A tryptophan was the most distinctive residue of the site on UPF0235 protein E6H58_05090, from Betaproteobacteria: the only aromatic side chain on a surface formed by two helices and nearby loops. Variants of a nanobody were compared against this surface. All structures and changes in binding described here were predicted by computation, and none was measured.

Target sequence: MTRRPVSSTSAWPCVRETKDGVVIDLSVVPGAKRTELSGVHDGALRVRLAAPPVDGKANDELLRWLAAELAQPRRAVSLLRGTSSRRKQVLVKVALADVLTWLLAQPSLH

Starting nanobody: QVQLQESGGGLVQAGGSLRLSCTTSGFSVSELPTSWFRQAPGEEREFVGRIGLDGGGIRYADSVKGRFTISRDNAKNTFYLQMNSLKTEDTAVYYCAAIEPGGTEPYWGQGTQVTVSS

A model of the two together, with the target as the first chain:
């Protein structure tokens, strides 16, 4: 019986490293006045979006905002799943350490 | 394992400037995304700025934007925080933090005190 989980991303279940970059699980709430991170909910980053609840506009705002937060070009950020869902998976072409450093800096996550 | 050491803190008058250093060992600064934080007495640790791994951008807290600049010097294996137009509100212990390649836990320096007097 192993008693030592060694996954360093277990403290951040919303984030996982892949060979193509980092996949981030998000839960979005459209129609906000400002796009901002608002915590973790059910294993996903909760993000309020300054965009109407129309899939194309909400998705574009999410990807633009995330690229800006991580200081990456827009093309480094792509939607993997959740085109029409509040629950989304986004791929960011950065090192895991960049994403974790970003999360460390977020006051809404503690 | 990465090790970080801050230096360059001290007492400075409001409106003045100060440059903090974060000397790293164990990894090249070109391999380390690094953040600066600060903590004033009785307050929570506050994000100051971050520099990404690959020519990725630099991001600052709104409270320091336009006054503080982060840079790295590969030859000296050091990150810098240039602080200009200092205010009494900038008084704090300043920390650098990094997460090494392949790791997920932050490593912190010991901190350096910055005191801005009026």
């Amino acid at each position: 019986m192993t008693r030592r989980p060694v996954s360093s991303t277990s403290a951040w279940p919303c984030v996982r490293e892949t060979k193509d970059g980092v996949v981030i699980d998000l839960s979005v709430v459209p129609g906000a006045k400002r796009t901002e991170l608002s915590g973790v909910h059910d294993g996903a980053l909760r993000v309020r979006l300054a965009a109407p609840p129309v899939d194309g506009k909400a998705n574009d705002e999410l990807l633009r905002w995330l690229a800006a937060e991580l200081a990456q070009p827009r093309r480094a950020v792509s939607l993997l799943r959740g085109t029409s869902s509040r629950r989304k998976q986004v791929l960011v072409k950065v090192a895991l350490a960049d994403v974790l450093t970003w999360l460390l800096a977020q006051p809404s996550l503690h | 394992q990465v090790q970080l050491q801050e230096s360059g803190g001290g007492l400075v008058q409001a409106g003045g400037s100060l440059r903090l250093s974060c000397t790293t060992s164990g990894f090249s600064v070109s391999e380390l995304p690094t953040s600066w934080f600060r903590q004033a007495p009785g307050e929570e640790r506050e994000f100051v700025g971050r520099i990404g791994l690959d020519g990725g951008g630099i991001r600052y807290a709104d409270s320091v934007k336009g006054r503080f600049t982060i840079s790295r010097d590969n030859a000296k294996n050091t990150f810098y925080l240039q602080m200009n137009s200092l205010k009494t509100e900038d008084t704090a212990v300043y920390y650098c933090a990094a997460i090494e390649p392949g790791g997920t836990e932050p490593y912190w320096g010991q901190g350096t005190q910055v005191t801005v007097s009026s």

Numbering runs sequentially along each chain and follows no antibody scheme. In the starting model, the binder's R50 in CDR2 lay against that tryptophan, W102, and its neighbour T101, while hydrogen-bonding to the backbone of target E69. Binder framework residues F37, F47 and W108, with P106 of CDR3, covered target L104 and A105. Binder I99 and T104 rested on target L100. Each mutant was made from, and compared with, the best design so far, called the template.

## Mutant 1: I58P+R59L

I58P+R59L, in CDR2, was predicted to bind more weakly. Binder R59 had formed a salt bridge with target E69 and a hydrogen bond to the backbone of A68, whereas I58 had only grazed target A71. Leucine can make neither polar interaction, and proline may have distorted the strand, but the mutant could not be placed reliably enough to check either explanation. The starting design remained the template.

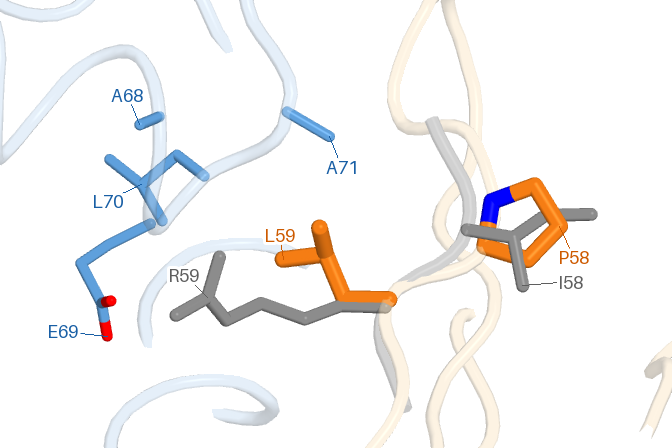
I58P+R59L beside target A68, E69, L70 and A71, with old side chains in gray, new ones in orange and target residues in blue. The close-ups each come from a single predicted structure, whose polar contacts are dashed; only those that persist from model to model count as bonds in the text.

## Mutant 2: P33L+S35I

With P33L+S35I in CDR1, predicted affinity was essentially unchanged. Binder L33 kept the proline's contact with target A97 but not D98, and I35 only brushed target T101 and L104. As the binder shifted, its R45 gained a hydrogen bond to the backbone of target L104, while its R50 lost contacts with E69 and W102. Gains and losses may have cancelled, and neither substitution was kept.

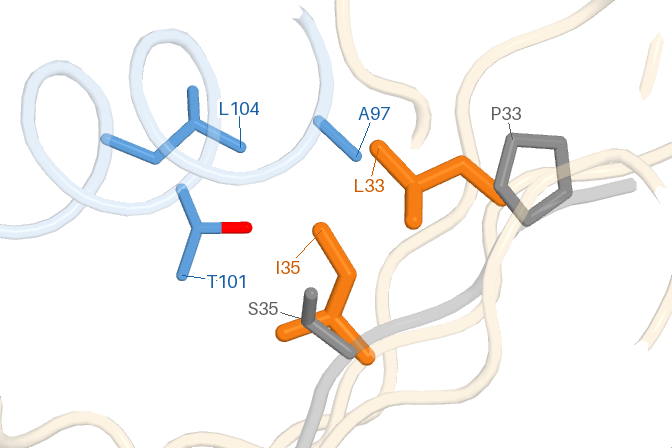
P33L+S35I near target A97, T101 and L104, with the old binder laid onto the new pose.

## Mutant 3: R50K+I99T

R50K+I99T was predicted to impair binding severely and was dropped. Lysine retained the charge of binder R50 but lacked its flat guanidinium group, which suits packing against a tryptophan. In CDR3, threonine offered less nonpolar surface than I99 had presented to target L100. No dependable model of the complex emerged, so the cost could not be assigned to either change.

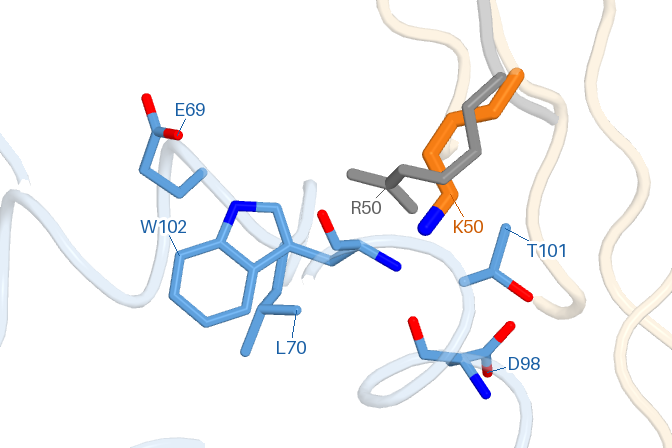
R50K laid onto the earlier pose, near target E69, T101 and W102.

## Mutant 4: T34L

The predicted effect of T34L was neutral. This CDR1 residue made only marginal contact with target T101 as either threonine or leucine, so the extra nonpolar bulk apparently found nothing to cover. The template kept T34.

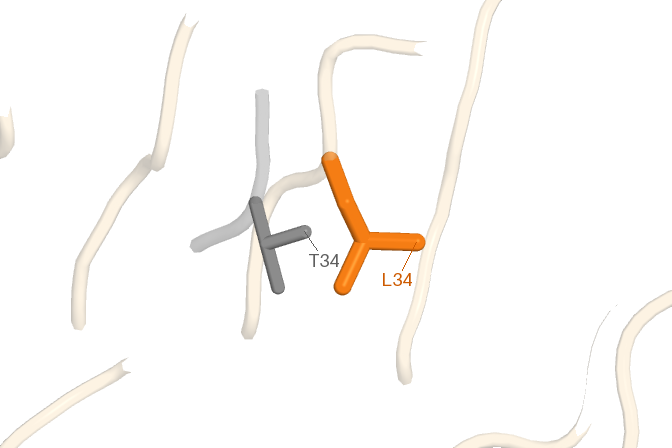
T34L, with no target residue close enough to be drawn.

## Mutant 5: G52Y+P101R

G52Y+P101R was predicted to bind far more tightly and became the template. In CDR2, G52 had scarcely reached target D98. In a shifted pose, the tyrosine packed against target L70, A71, D98, T101 and W102 and hydrogen-bonded to the backbone of E69, spanning both helices. The salt bridge to E69 passed from binder R59 to R50.

In CDR3, R101 merely skimmed target A95 and A97, where proline had made no lasting contact. The contacts pointed to tyrosine as the larger contributor, although neither substitution was tested alone.

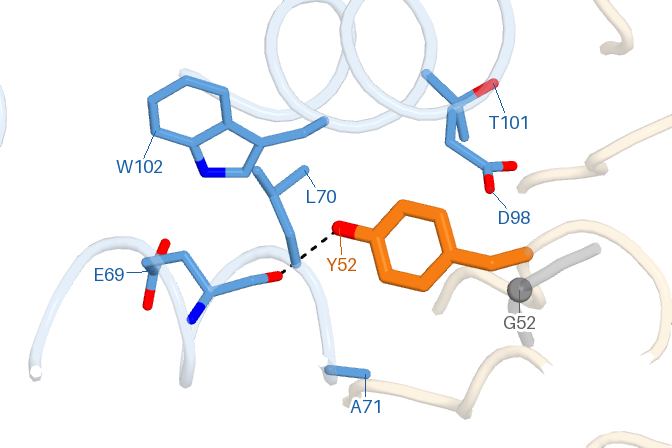
G52Y among target E69, L70, A71, D98, T101 and W102.

## Mutant 6: P106L

Predicted affinity was lower with P106L, so the CDR3 proline stayed. Leucine still met target L104, but the binder moved, and its framework residues F37 and F47 lost contact with target L104 and A105, respectively. The longer side chain may have displaced these aromatic neighbours, a loss that a restored salt bridge from binder R59 to target E69 apparently did not offset.

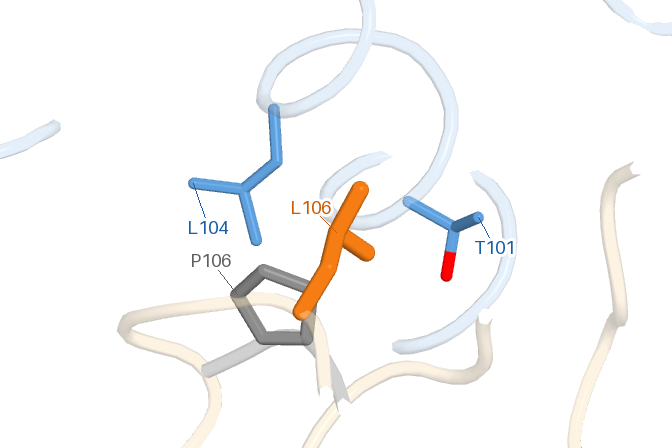
P106L near target T101 and L104, with the old binder laid onto the new pose.

## Mutant 7: S35I

S35I, now alone, was inferior by the score and was not kept. Serine had hardly touched target T101, whereas isoleucine packed against both T101 and L104. However, binder F37 lost target A105, and binder R50 lost its W102 contact and E69 salt bridge. Here, as in the neutral pairing with P33L, added bulk seemed to trade existing contacts for new ones without net benefit.

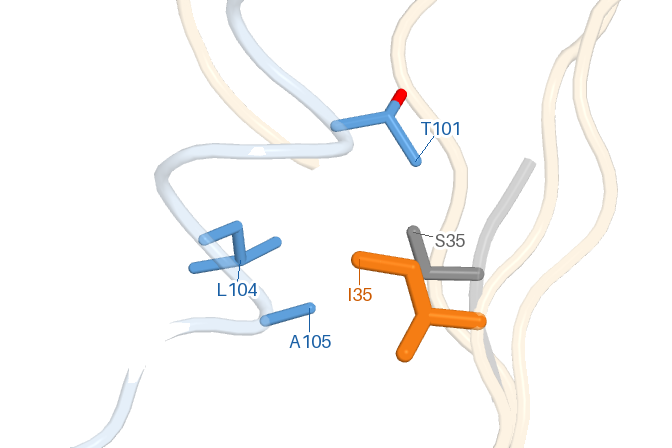
S35I beside target T101, L104 and A105.

## Mutant 8: Y52M+G103S

Y52M+G103S had a strongly negative predicted effect, and the template stood. Methionine still reached target L70, D98 and W102, but gave up A71, T101 and the hydrogen bond to the E69 backbone. Binder residue 103, in CDR3, only grazed target L100 either way. Losing the tyrosine was the more visible cause, though replacing a flexible glycine could also have strained the loop.

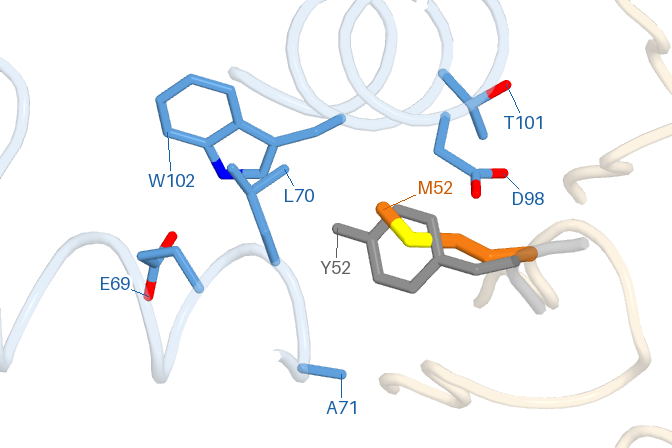
Y52M among target E69, L70, A71, D98, T101 and W102.

## Mutant 9: R50M+Y52F

R50M+Y52F was predicted to bind more weakly and was set aside. Both original side chains had hydrogen-bonded to the backbone of target E69, and R50 had also paired with its charge. The nonpolar replacements could do neither, and both lost target W102 as the pose shifted. Binder F52 retained target L70, A71 and D98, suggesting that a bare ring preserved part of the tyrosine's role.

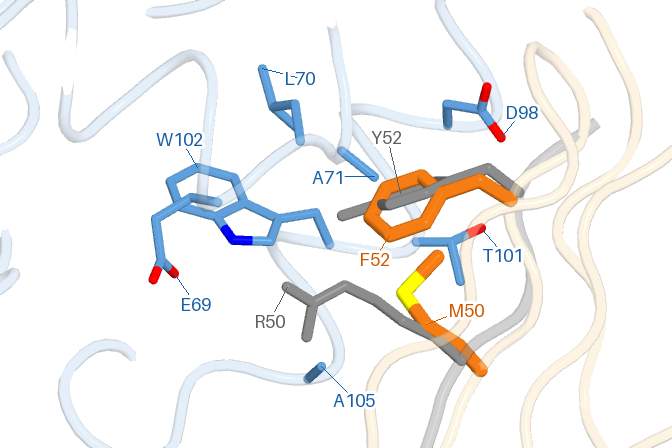
R50M+Y52F near target E69, L70, A71, D98, T101 and W102.

## Mutant 10: R101A+Y107N

For R101A+Y107N, both in CDR3, predicted affinity was much lower, and the template was retained. Direct contacts did not explain this: binder R101 had been peripheral, and Y107 had no persistent contact. The pose changed, with binder Y52, I99 and T104 losing target T101, A97 and L100, respectively. One or both replaced residues may have supported the loop's shape.

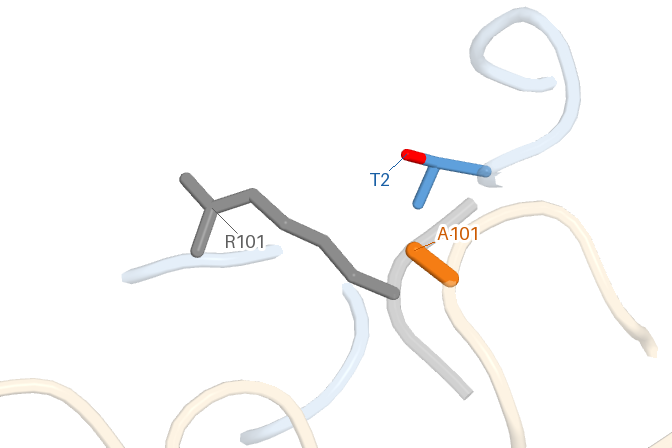
R101A with target T2, the old binder laid onto the new pose.

## Mutant 11: T104M+P106F

T104M+P106F was predicted to impair binding and was not carried forward. Binder residue 104 exchanged target L100 for A11, while F106 extended the proline's contact with target L104 to T101 and A105. Yet the binder shifted, and its F37 and F47 lost the same contacts as with P106L. The repetition suggested that larger residues at 106 competed with the framework for this patch.

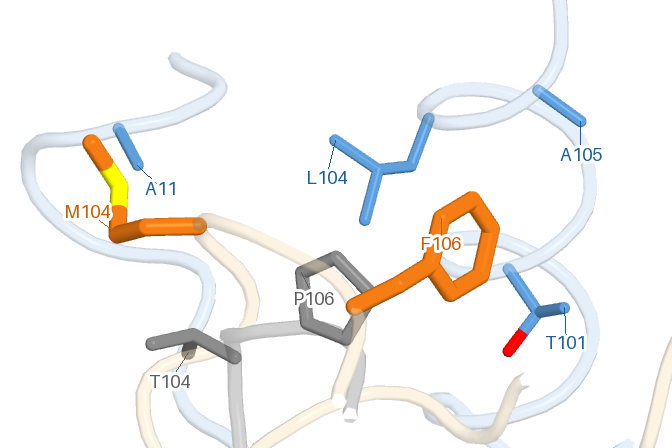
T104M+P106F near target A11, T101, L104 and A105, with the old binder laid onto the new pose.

## Mutant 12: Y52L+L53I

Y52L+L53I was far inferior by the score, leaving the template unchanged. Binder I53 preserved the packing and backbone hydrogen bond that L53 had made with target D98. Binder L52, however, lost target A71, W102 and the hydrogen bond to E69. The shorter, nonpolar side chain at 52 was therefore the likelier cause.

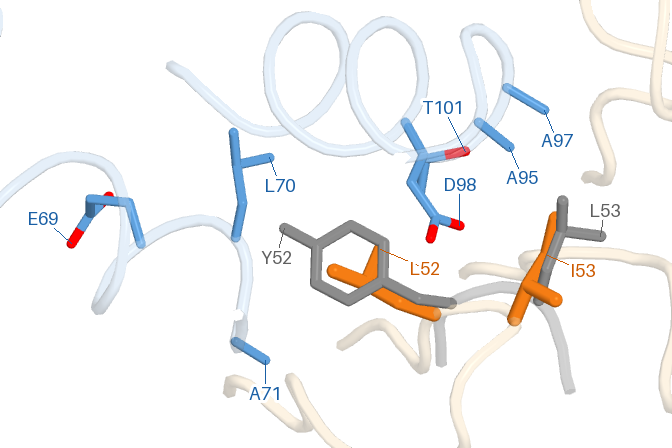
Y52L+L53I near target E69, L70, A71, D98 and T101.

## Mutant 13: D54T

D54T, in CDR2, was predicted to improve binding and gave the new template. Aspartate had made no stable contact. Threonine packed on target V94 and hydrogen-bonded to D98 and the backbone of A95, while its own backbone bonded to target Q72 and D98. Removing a negative charge near D98 plausibly let the loop settle closer. The gain came despite a shift that cost binder R50 its bonds to target E69, and binder Y52 its contact with T101.

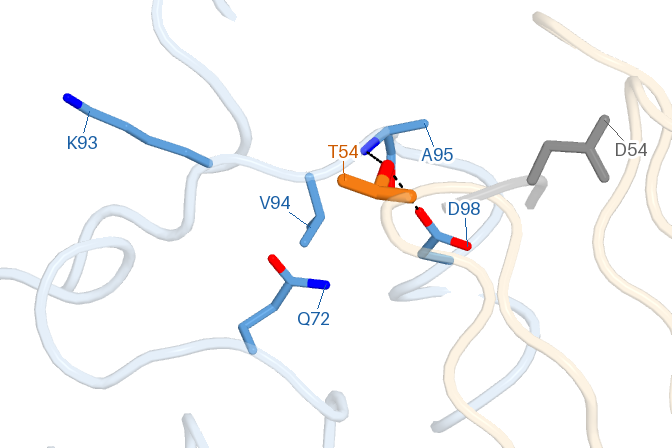
D54T near target Q72, V94, A95 and D98, with the old binder laid onto the new pose.

## Mutant 14: R50W

R50W was predicted to bind far more weakly and was rejected. Tryptophan kept the arginine's contacts with target T101 and W102 and added A105, but the pose moved. Binder Y52 lost packing on target E69 and W102, and binder R59 lost its hydrogen bond to A68. The rigid double ring was probably too bulky to share this space with Y52.

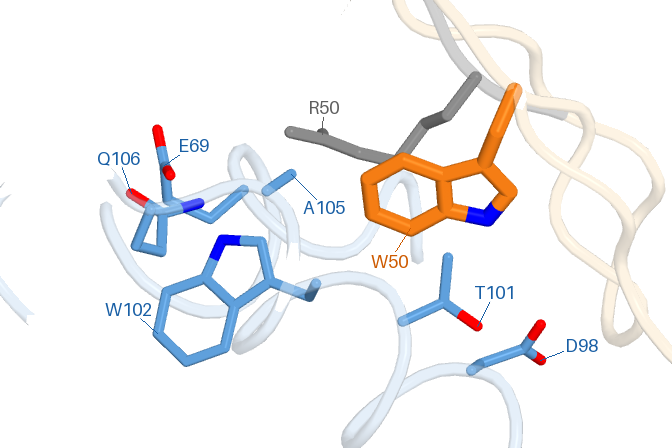
R50W beside target E69, T101, W102 and A105.

## Mutant 15: R50H

R50H left predicted affinity about level, and the template kept arginine. Histidine touched target T101 but not W102, while binder R59 exchanged its hydrogen bond to target A68 for packing on E69, and binder F37 lost A105. With R50 no longer bonded to E69 in this template, a smaller polar ring seemed an adequate replacement.

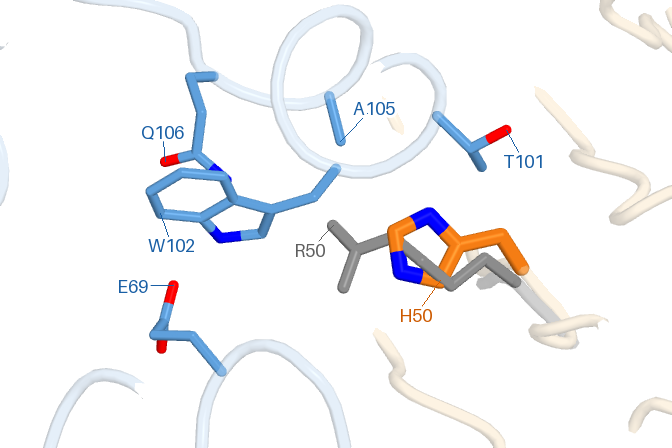
R50H beside target E69, T101, W102 and A105.

## Mutant 16: Y52L+I99V

The predicted effect of Y52L+I99V was large and negative, and neither substitution was adopted. Binder V99 still rested on target L100. Binder L52 held only target L70 and D98, losing E69, A71 and W102. This again implicated the missing tyrosine, although a cost from the smaller valine could not be excluded.

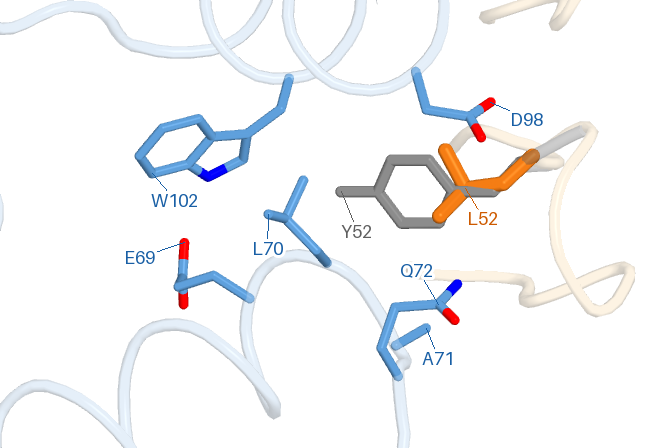
Y52L among target E69, L70, A71, D98 and W102.

## The resulting design and the site's preferences

The best design overall was mutant 13, carrying G52Y+D54T+P101R. It was predicted to bind far more tightly than the start, with a confidently modelled interface.

Final nanobody: QVQLQESGGGLVQAGGSLRLSCTTSGFSVSELPTSWFRQAPGEEREFVGRIYLTGGGIRYADSVKGRFTISRDNAKNTFYLQMNSLKTEDTAVYYCAAIERGGTEPYWGQGTQVTVSS

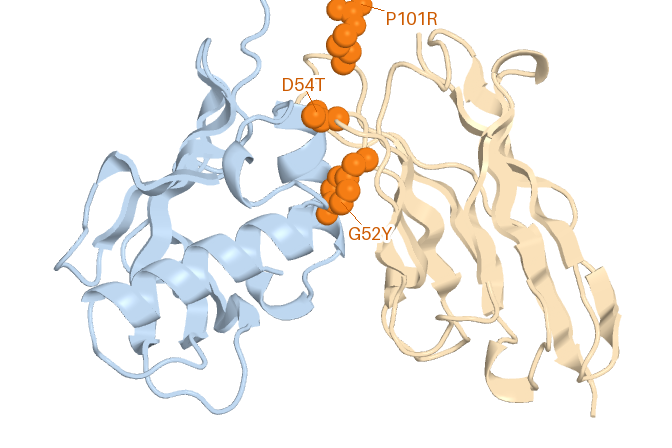
The final complex, with the target pale blue, the binder pale orange and side chains that differ from the start as orange spheres.

The predictions favored an interface centred on CDR2. At binder position 52 they favored tyrosine, whose ring spanned target L70, A71, D98 and W102 and whose hydroxyl could bond to the E69 backbone, though every test there included a second substitution. At 54, small, neutral, hydrogen-bonding threonine was preferred to aspartate beside target D98. Position 50 accepted arginine or histidine, and R59 supplied a polar contact to the backbone of target A68.

On the nonpolar patch of target L100, L104 and A105, the predictions favored retaining binder F37, F47, I99 and W108 around a compact P106. They argued against aliphatic residues at 52, tryptophan at 50, added bulk at 35 or 106, and replacing R101 and Y107 together, despite how little those two touched the target.